# Side-chain swaps in a minibinder against the ribonuclease P protein component

A phenylalanine on a helix of the target, the ribonuclease P protein component from the Parcubacteria group, marked the binding site. Around it lay hydrophobic strand residues and a loop bearing a lysine. The starting binder was a helical miniprotein of 67 residues.

Target sequence: MLKKKYRLTSSSLFQKIFNQGEFKENKFFVVIFMKNDLTHPRFGIVVSAKTFPLAVVRNSLKRKIRAILKNCVSLFKEGFDIVILTKKGVLDKPSLEMEEALNELLVSLS

Starting binder sequence: QEEEEELAEEVFRKVGFSARQRAEWRVMLELLSKEEMRRIIEAPSPEEARRLMEEYLSRYIERVAAQ

Backbone model:
């Protein structure tokens, strides 16, 4: 489970990220990020009900994403505030492909 | 659907996004309601429209991330 200290929870931080942050994306994810003043990352995970109407699907995607993030948190040497949006393209794809796509984006930050 | 796409395009024009910014932000505008998009379009300036858009997106993400 991803610990609470690694979660973005502040509206003002989200506004700052959207105003000043850098965008990266691939077919499965959009990542918006900026450096923070901590020594560890913070993540906001977005799985839209508009894109994924079934709650069981959204919860499954969130669980998979949190597991990926938990495994990579220690690899960050700098602090970043990161918003991750899940795109429709992830549906019906192997979990490994989703993991590789997210790792591709996260490695490019650090 | 068509109405949402028209509203999103009007938001892009109001805020003054480049073609690259429109591509980057399209997934994010899908998070907004029609009413929120209309309020952004009705903002008195491009700067206020951008601020409202960022505020609405931030509220959405804060709500989702708190869970």

That phenylalanine, target Phe18, met Trp25 and Met28 from binder helix 2 and Leu57 and Ile61 from helix 4. Binder Glu4 formed a salt bridge with target Lys50. All structures and changes in binding described here were computed, and none was measured. Each variant was built from and compared with the baseline, the best design up to that point.

## E24N and W25Y

With E24N and W25Y, the modelled interface improved, and this variant became the baseline. In helix 2, Glu24 had rested against target Phe23, whereas Asn24 hydrogen-bonded to the backbone of Phe18 and Gly21. Tyr25 kept the tryptophan's contact with target Phe18, left Phe23 and hydrogen-bonded to Asn19. The added polar contacts may have helped, although the binder also shifted.

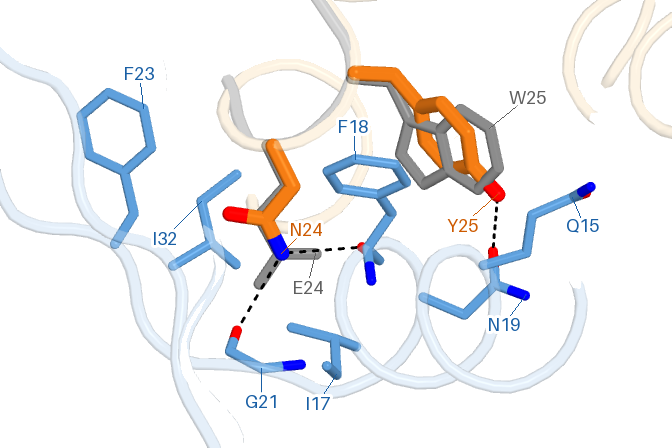
E24N and W25Y near target Phe18, Asn19, Gly21 and Phe23, with old side chains gray, new ones orange and target residues blue. The close-ups each come from a single predicted structure, whose polar contacts are dashed; some don't hold up in repeat predictions, and the text doesn't count them.

## N24I and L31T

The swaps N24I and L31T were predicted to be harmful and were dropped. The variant could not be placed reliably on the target. Isoleucine lacks the amide with which Asn24 could bond to the target backbone, and threonine is shorter than Leu31, which had reached target Ser48. Either difference could have mattered.

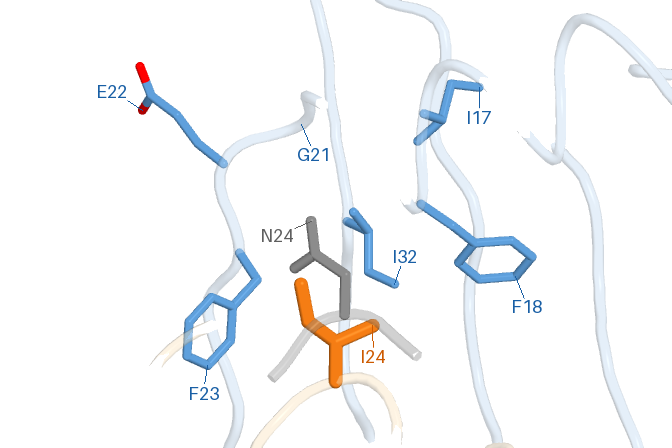
N24I beside target Phe18, Gly21, Phe23 and Ile32.

## Y25E, E54S and E62K

Combining Y25E, E54S and E62K made the design far less likely to bind, by the model. No dependable binding arrangement emerged. Tyr25 had lain against target Phe18 and Asn19, and Glu54 against Gln15, while Glu62 had only grazed Ser11. Putting a carboxylate where a ring had met Phe18 was a plausible cost.

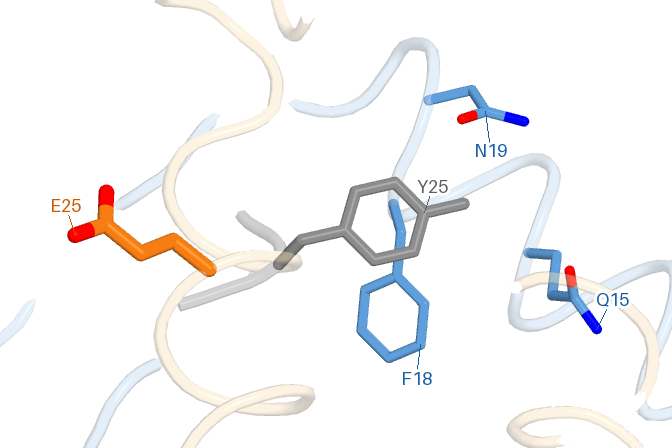
Y25E, laid onto the baseline pose, near target Gln15, Phe18 and Asn19.

## M28A, E54I and E62A

The variant with M28A, E54I and E62A was expected to be a much stronger binder and became the baseline. Ala28 gave up most of the methionine's contact with target Phe18, Val46 and Leu85. In helix 4, Ile54 lost a backbone hydrogen bond to target Gln15 but lay against both Gln15 and Phe18, and Ala62 settled against Ser11 and Phe14. The binder shifted, bringing Asn24 and Tyr25 onto target Phe23 and bonding Tyr25 to the Phe18 backbone. Less bulk and charge may together have suited this hydrophobic surface.

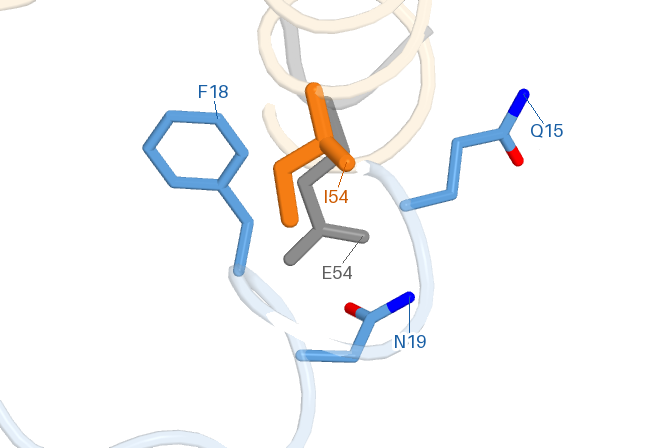
E54I beside target Gln15, Phe18 and Asn19.

## N24K, L57M and V64A

After N24K, L57M and V64A, the modelled interface deteriorated sharply. Lys24 added hydrogen bonds to the target backbone, and Met57 met Phe18 as leucine had. However, Ala64 lost the valine's contact with target Val46, and binder Tyr25 left Phe23. The lost packing may have outweighed the new bonds.

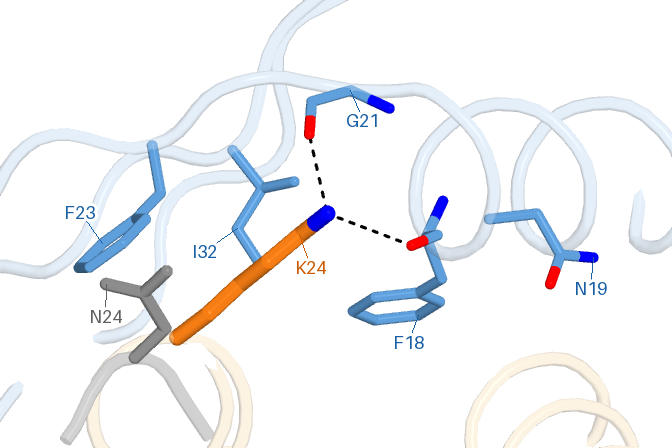
N24K near target Phe18, Gly21, Phe23 and Ile32.

## Y25N, E55M and Q67R

Together, Y25N, E55M and Q67R were predicted to be very harmful, and the binder's placement became uncertain. Glu55 and Gln67 had only brushed target Gln15 and Arg66. The likelier cause was therefore at binder position 25, where asparagine offered no ring to cover target Phe18 and Phe23.

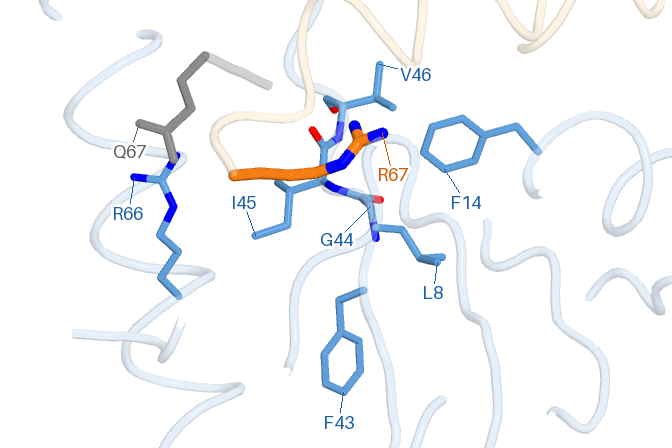
Q67R, laid onto the baseline pose, near target Ile45 and Arg66.

## V27L and E55P

With V27L and E55P, the design was expected to be a much weaker binder. Leu27 kept the valine's contacts with target Val30 and Lys87 but lost Leu85, and Pro55 made no lasting contact. Binder Asn24 and Tyr25 both left target Phe23. Proline lacks a backbone amide hydrogen and may have disturbed helix 4.

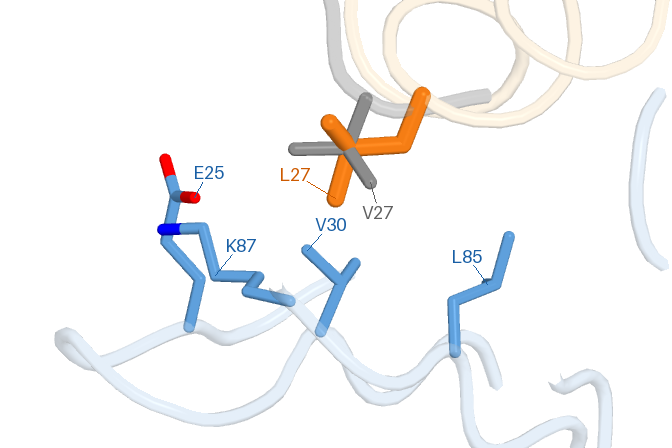
V27L among target Glu25, Val30, Leu85 and Lys87.

## L31V, I54R and Q67M

The swaps L31V, I54R and Q67M left the design far less likely to bind, by the model. The shorter Val31 scarcely reached target Val46, and Arg54 kept Gln15 but lost Phe18. The binder moved, and its terminal Met67 met target Arg7, Ile45 and Arg66, apparently too little to offset the central losses.

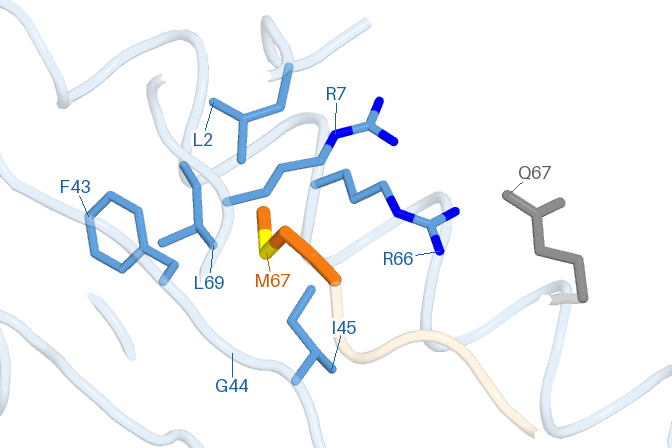
Q67M near target Arg7, Ile45 and Arg66.

## E55A and A62G

E55A and A62G caused a large deterioration in the modelled interface. Ala55 lost a marginal contact with target Gln15, and Gly62 lost the alanine's fit against Ser11 and Phe14. The binder shifted, taking Tyr25 off target Phe23. The methyl group of Ala62 may have both filled space and steadied the helix.

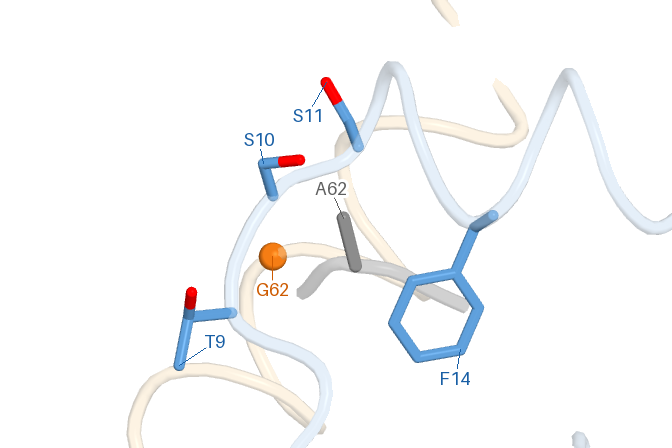
A62G beside target Ser11 and Phe14.

## V27Q, S58G and I61A

Together, V27Q, S58G and I61A were predicted to be helpful and entered the baseline. Gln27 retained the valine's contacts with target Val30, Leu85 and Lys87. Gly58 gave up the serine's hydrogen bond to the target Gln15 backbone, and Ala61 kept Phe14 and Phe18 while losing Val46 and Val83. Binder Ile54, Tyr60 and Ala65 gained contacts with target Asn19, Val46 and Phe14, respectively, suggesting that smaller side chains let helix 4 sit closer.

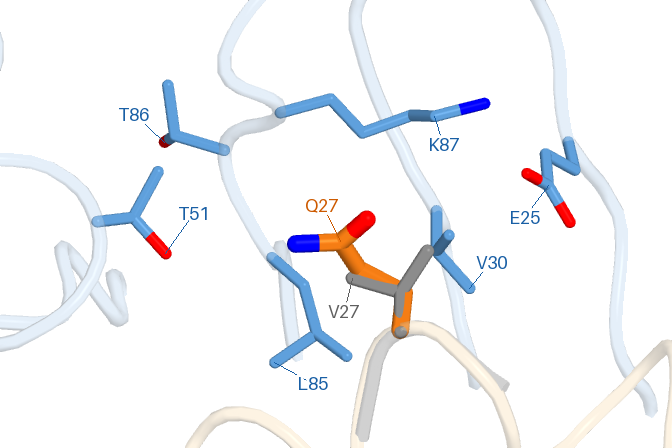
V27Q near target Val30, Leu85 and Lys87.

## E4V, S33T and A65K

The variant carrying E4V, S33T and A65K was expected to be a weaker binder. Val4 lost the salt bridge to target Lys50. Thr33 still skimmed that lysine and Lys65 still met target Phe14, so the missing charge pair was the simplest explanation.

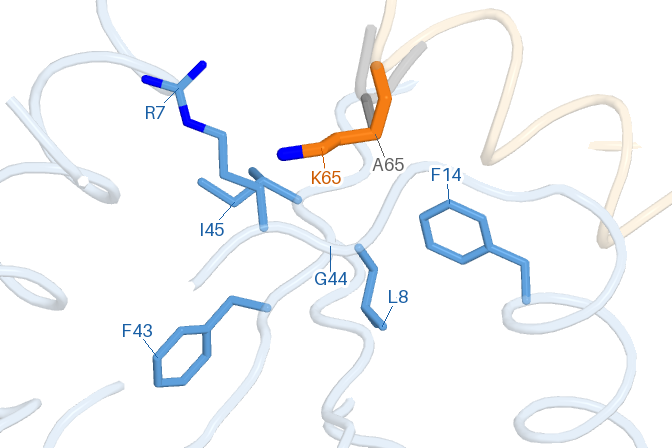
A65K near target Leu8, Phe14 and Ile45.

## Y25M, Q27F and A65L

With Y25M, Q27F and A65L, the modelled interface deteriorated greatly. Met25 stayed against target Phe18 but lost the tyrosine's hydrogen bond and its contact with Phe23. Phe27 reached target Phe23 and Ile32 while leaving Leu85 and Lys87, and Leu65 traded Phe14 for the stretch from Leu8 to Ser11. The added bulk may have driven the accompanying shift of the binder.

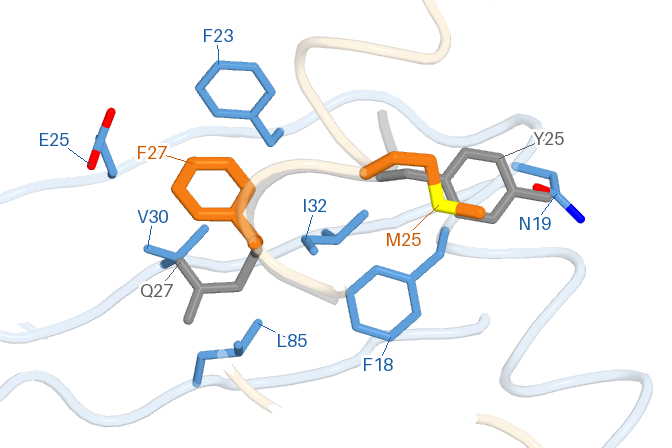
Q27F and Y25M among target Phe18, Phe23, Val30 and Ile32.

## E4R, Y60H and A65L

E4R, Y60H and A65L made the design less likely to bind, by the model. Arg4 replaced the salt bridge with a like charge near target Lys50, and binder Glu30 and Leu32 lost their backbone hydrogen bonds to that lysine. His60 lost the tyrosine's contacts with target Val46, Ser48 and Ala49, while Leu65 added Thr9. A looser hold on the Lys50 loop probably contributed.

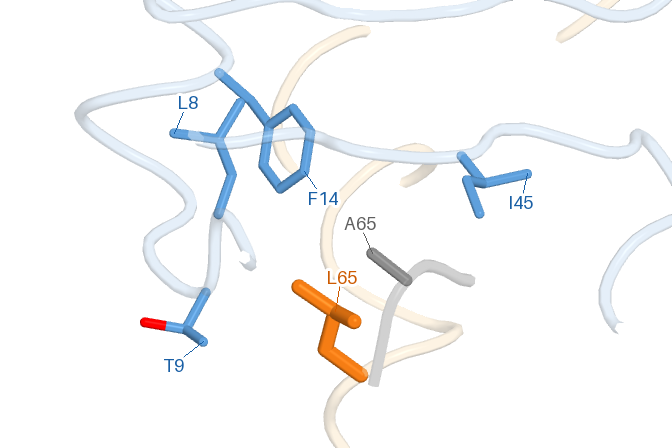
A65L beside target Thr9 and Phe14.

## E4L, R50L and A62N

The combination of E4L, R50L and A62N was predicted to be very harmful. No reliable complex was obtained, leaving the new contacts unknown. Binder Arg50 had hardly reached target Asn19. More plausibly, Leu4 cost the salt bridge to target Lys50, and Asn62 was too large or polar beside Ser11 and Phe14.

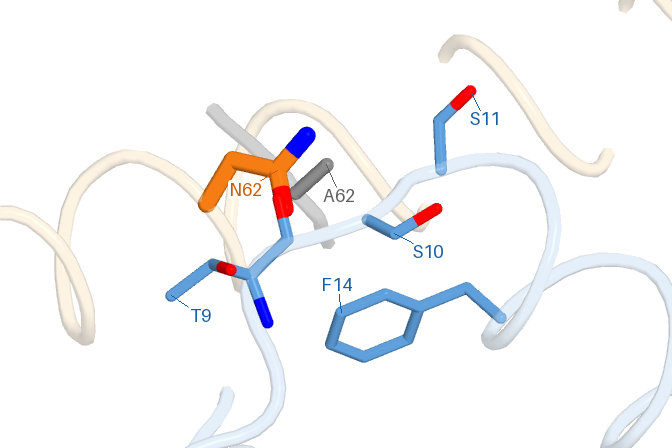
A62N near target Ser10, Ser11 and Phe14.

## E55Y and Y60L

E55Y and Y60L were predicted to be harmless but brought no gain, so the baseline stood. Tyr55 touched target Gln15 more lightly than glutamate had, and Leu60 lost the contacts with Val46, Ser48 and Ala49. Binder Val64 gained target Val47. The Tyr60 contacts thus seemed dispensable or replaceable.

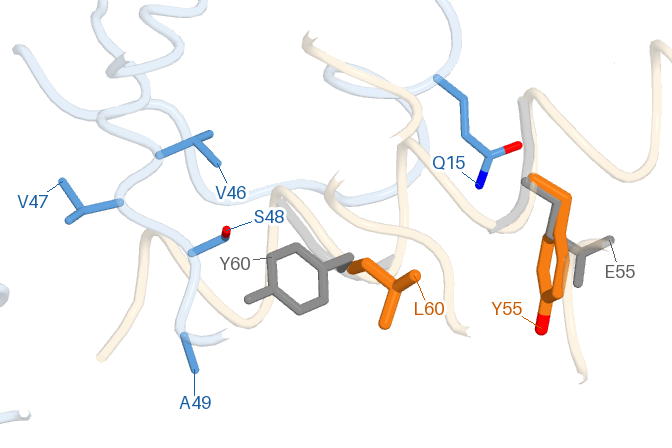
Y60L and E55Y with target Gln15, Val46, Ser48 and Ala49.

## E4G, A28F and L57M

After E4G, A28F and L57M, the design was expected to be a weaker binder. Phe28 met target Phe18, Phe23, Val30, Ile32 and Leu85, much more than alanine had reached, and Met57 kept Phe18. However, Gly4 lost the salt bridge, and binder Leu31 and Tyr60 left target Val46. The large ring may have displaced its neighbors.

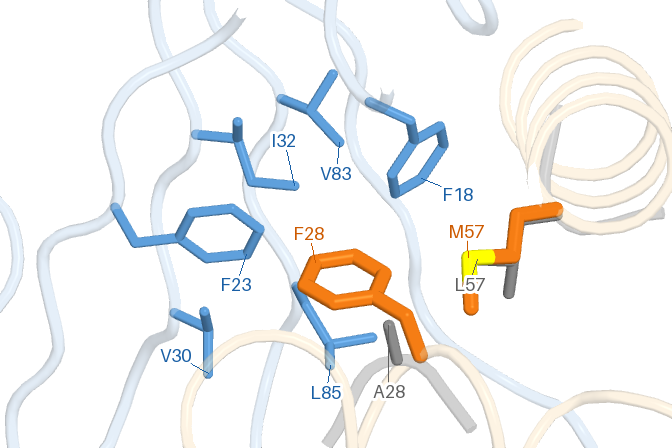
A28F and L57M among target Phe18, Phe23, Val30 and Leu85.

## A23G and G58Y

With A23G and G58Y, the modelled interface deteriorated. Gly23, like alanine, only grazed target Glu25. Tyr58 pressed against target Ser11, Phe14, Gln15 and Phe18, which glycine had merely skirted, but binder Gln27, Ile54 and Tyr60 lost Leu85, Gln15 and Val46, respectively. The ring may have acted as a wedge, or glycine may have loosened helix 2.

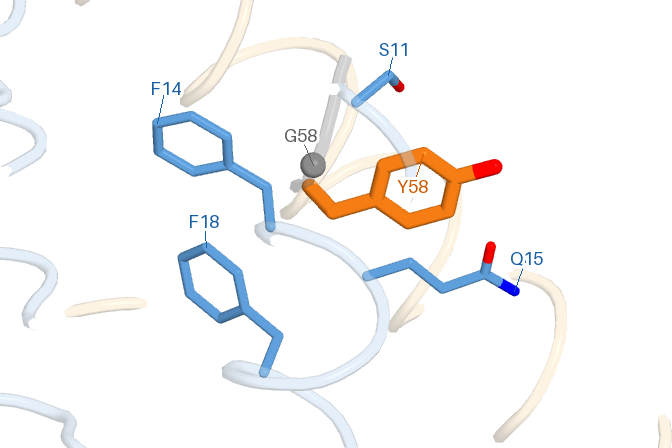
G58Y beside target Ser11, Phe14, Gln15 and Phe18.

## Y25F, L57I and A62E

Y25F, L57I and A62E left the design far less likely to bind, by the model, with no trustworthy placement. Phe25 lacked the hydroxyl available for bonding to the target Phe18 backbone, Ile57 altered a side chain that had met Phe18, and Glu62 restored charge and bulk near Phe14. Their effects could not be separated.

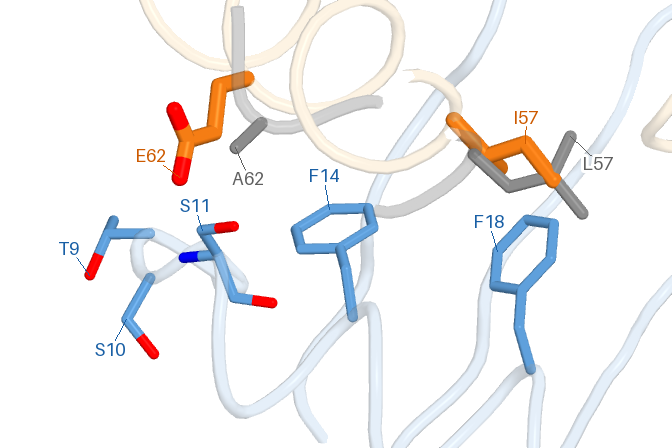
A62E and L57I near target Ser11, Phe14 and Phe18.

## The final design and the target's preferences

The best design combined E24N, W25Y, V27Q, M28A, E54I, S58G, I61A and E62A. It was expected to be a much stronger binder than the starting design, and its interface was modelled with confidence.

Final binder sequence: QEEEEELAEEVFRKVGFSARQRANYRQALELLSKEEMRRIIEAPSPEEARRLMIEYLGRYAARVAAQ

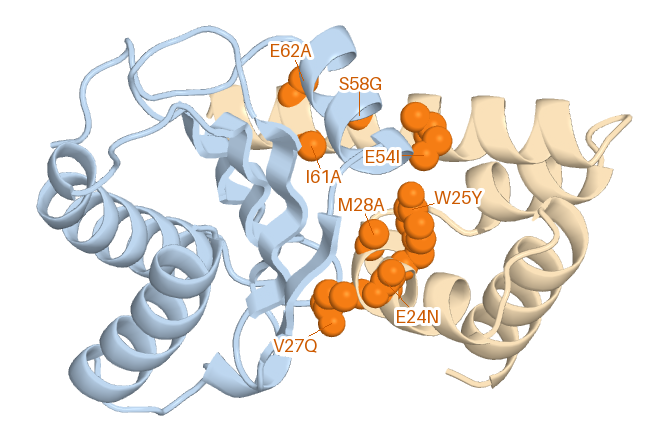
The final complex, with the target pale blue, the binder pale orange and side chains that differ from the start as orange spheres.

Because swaps always came in groups, preferences at single positions remained inferences. The predictions favored surrounding target Phe18 with binder Tyr25, offering a ring and a hydrogen bond, and the aliphatic Ile54 and Leu57. Binder Asn24 lay against target Phe23, Leu31 reached Val46, and either valine or glutamine at binder position 27 spanned target Val30, Leu85 and Lys87.

Facing target Ser11, Phe14 and Phe18, the predictions favored small binder residues: Gly58, Ala61, Ala62 and Ala65, with Ala28 on helix 2. They also favored the acidic Glu4 opposite target Lys50, whereas Tyr60 appeared replaceable. They disfavored replacing binder Tyr25, Glu4 or Ala62, placing proline in helix 4, and adding bulk at the small positions, even where the larger side chain touched more of the target.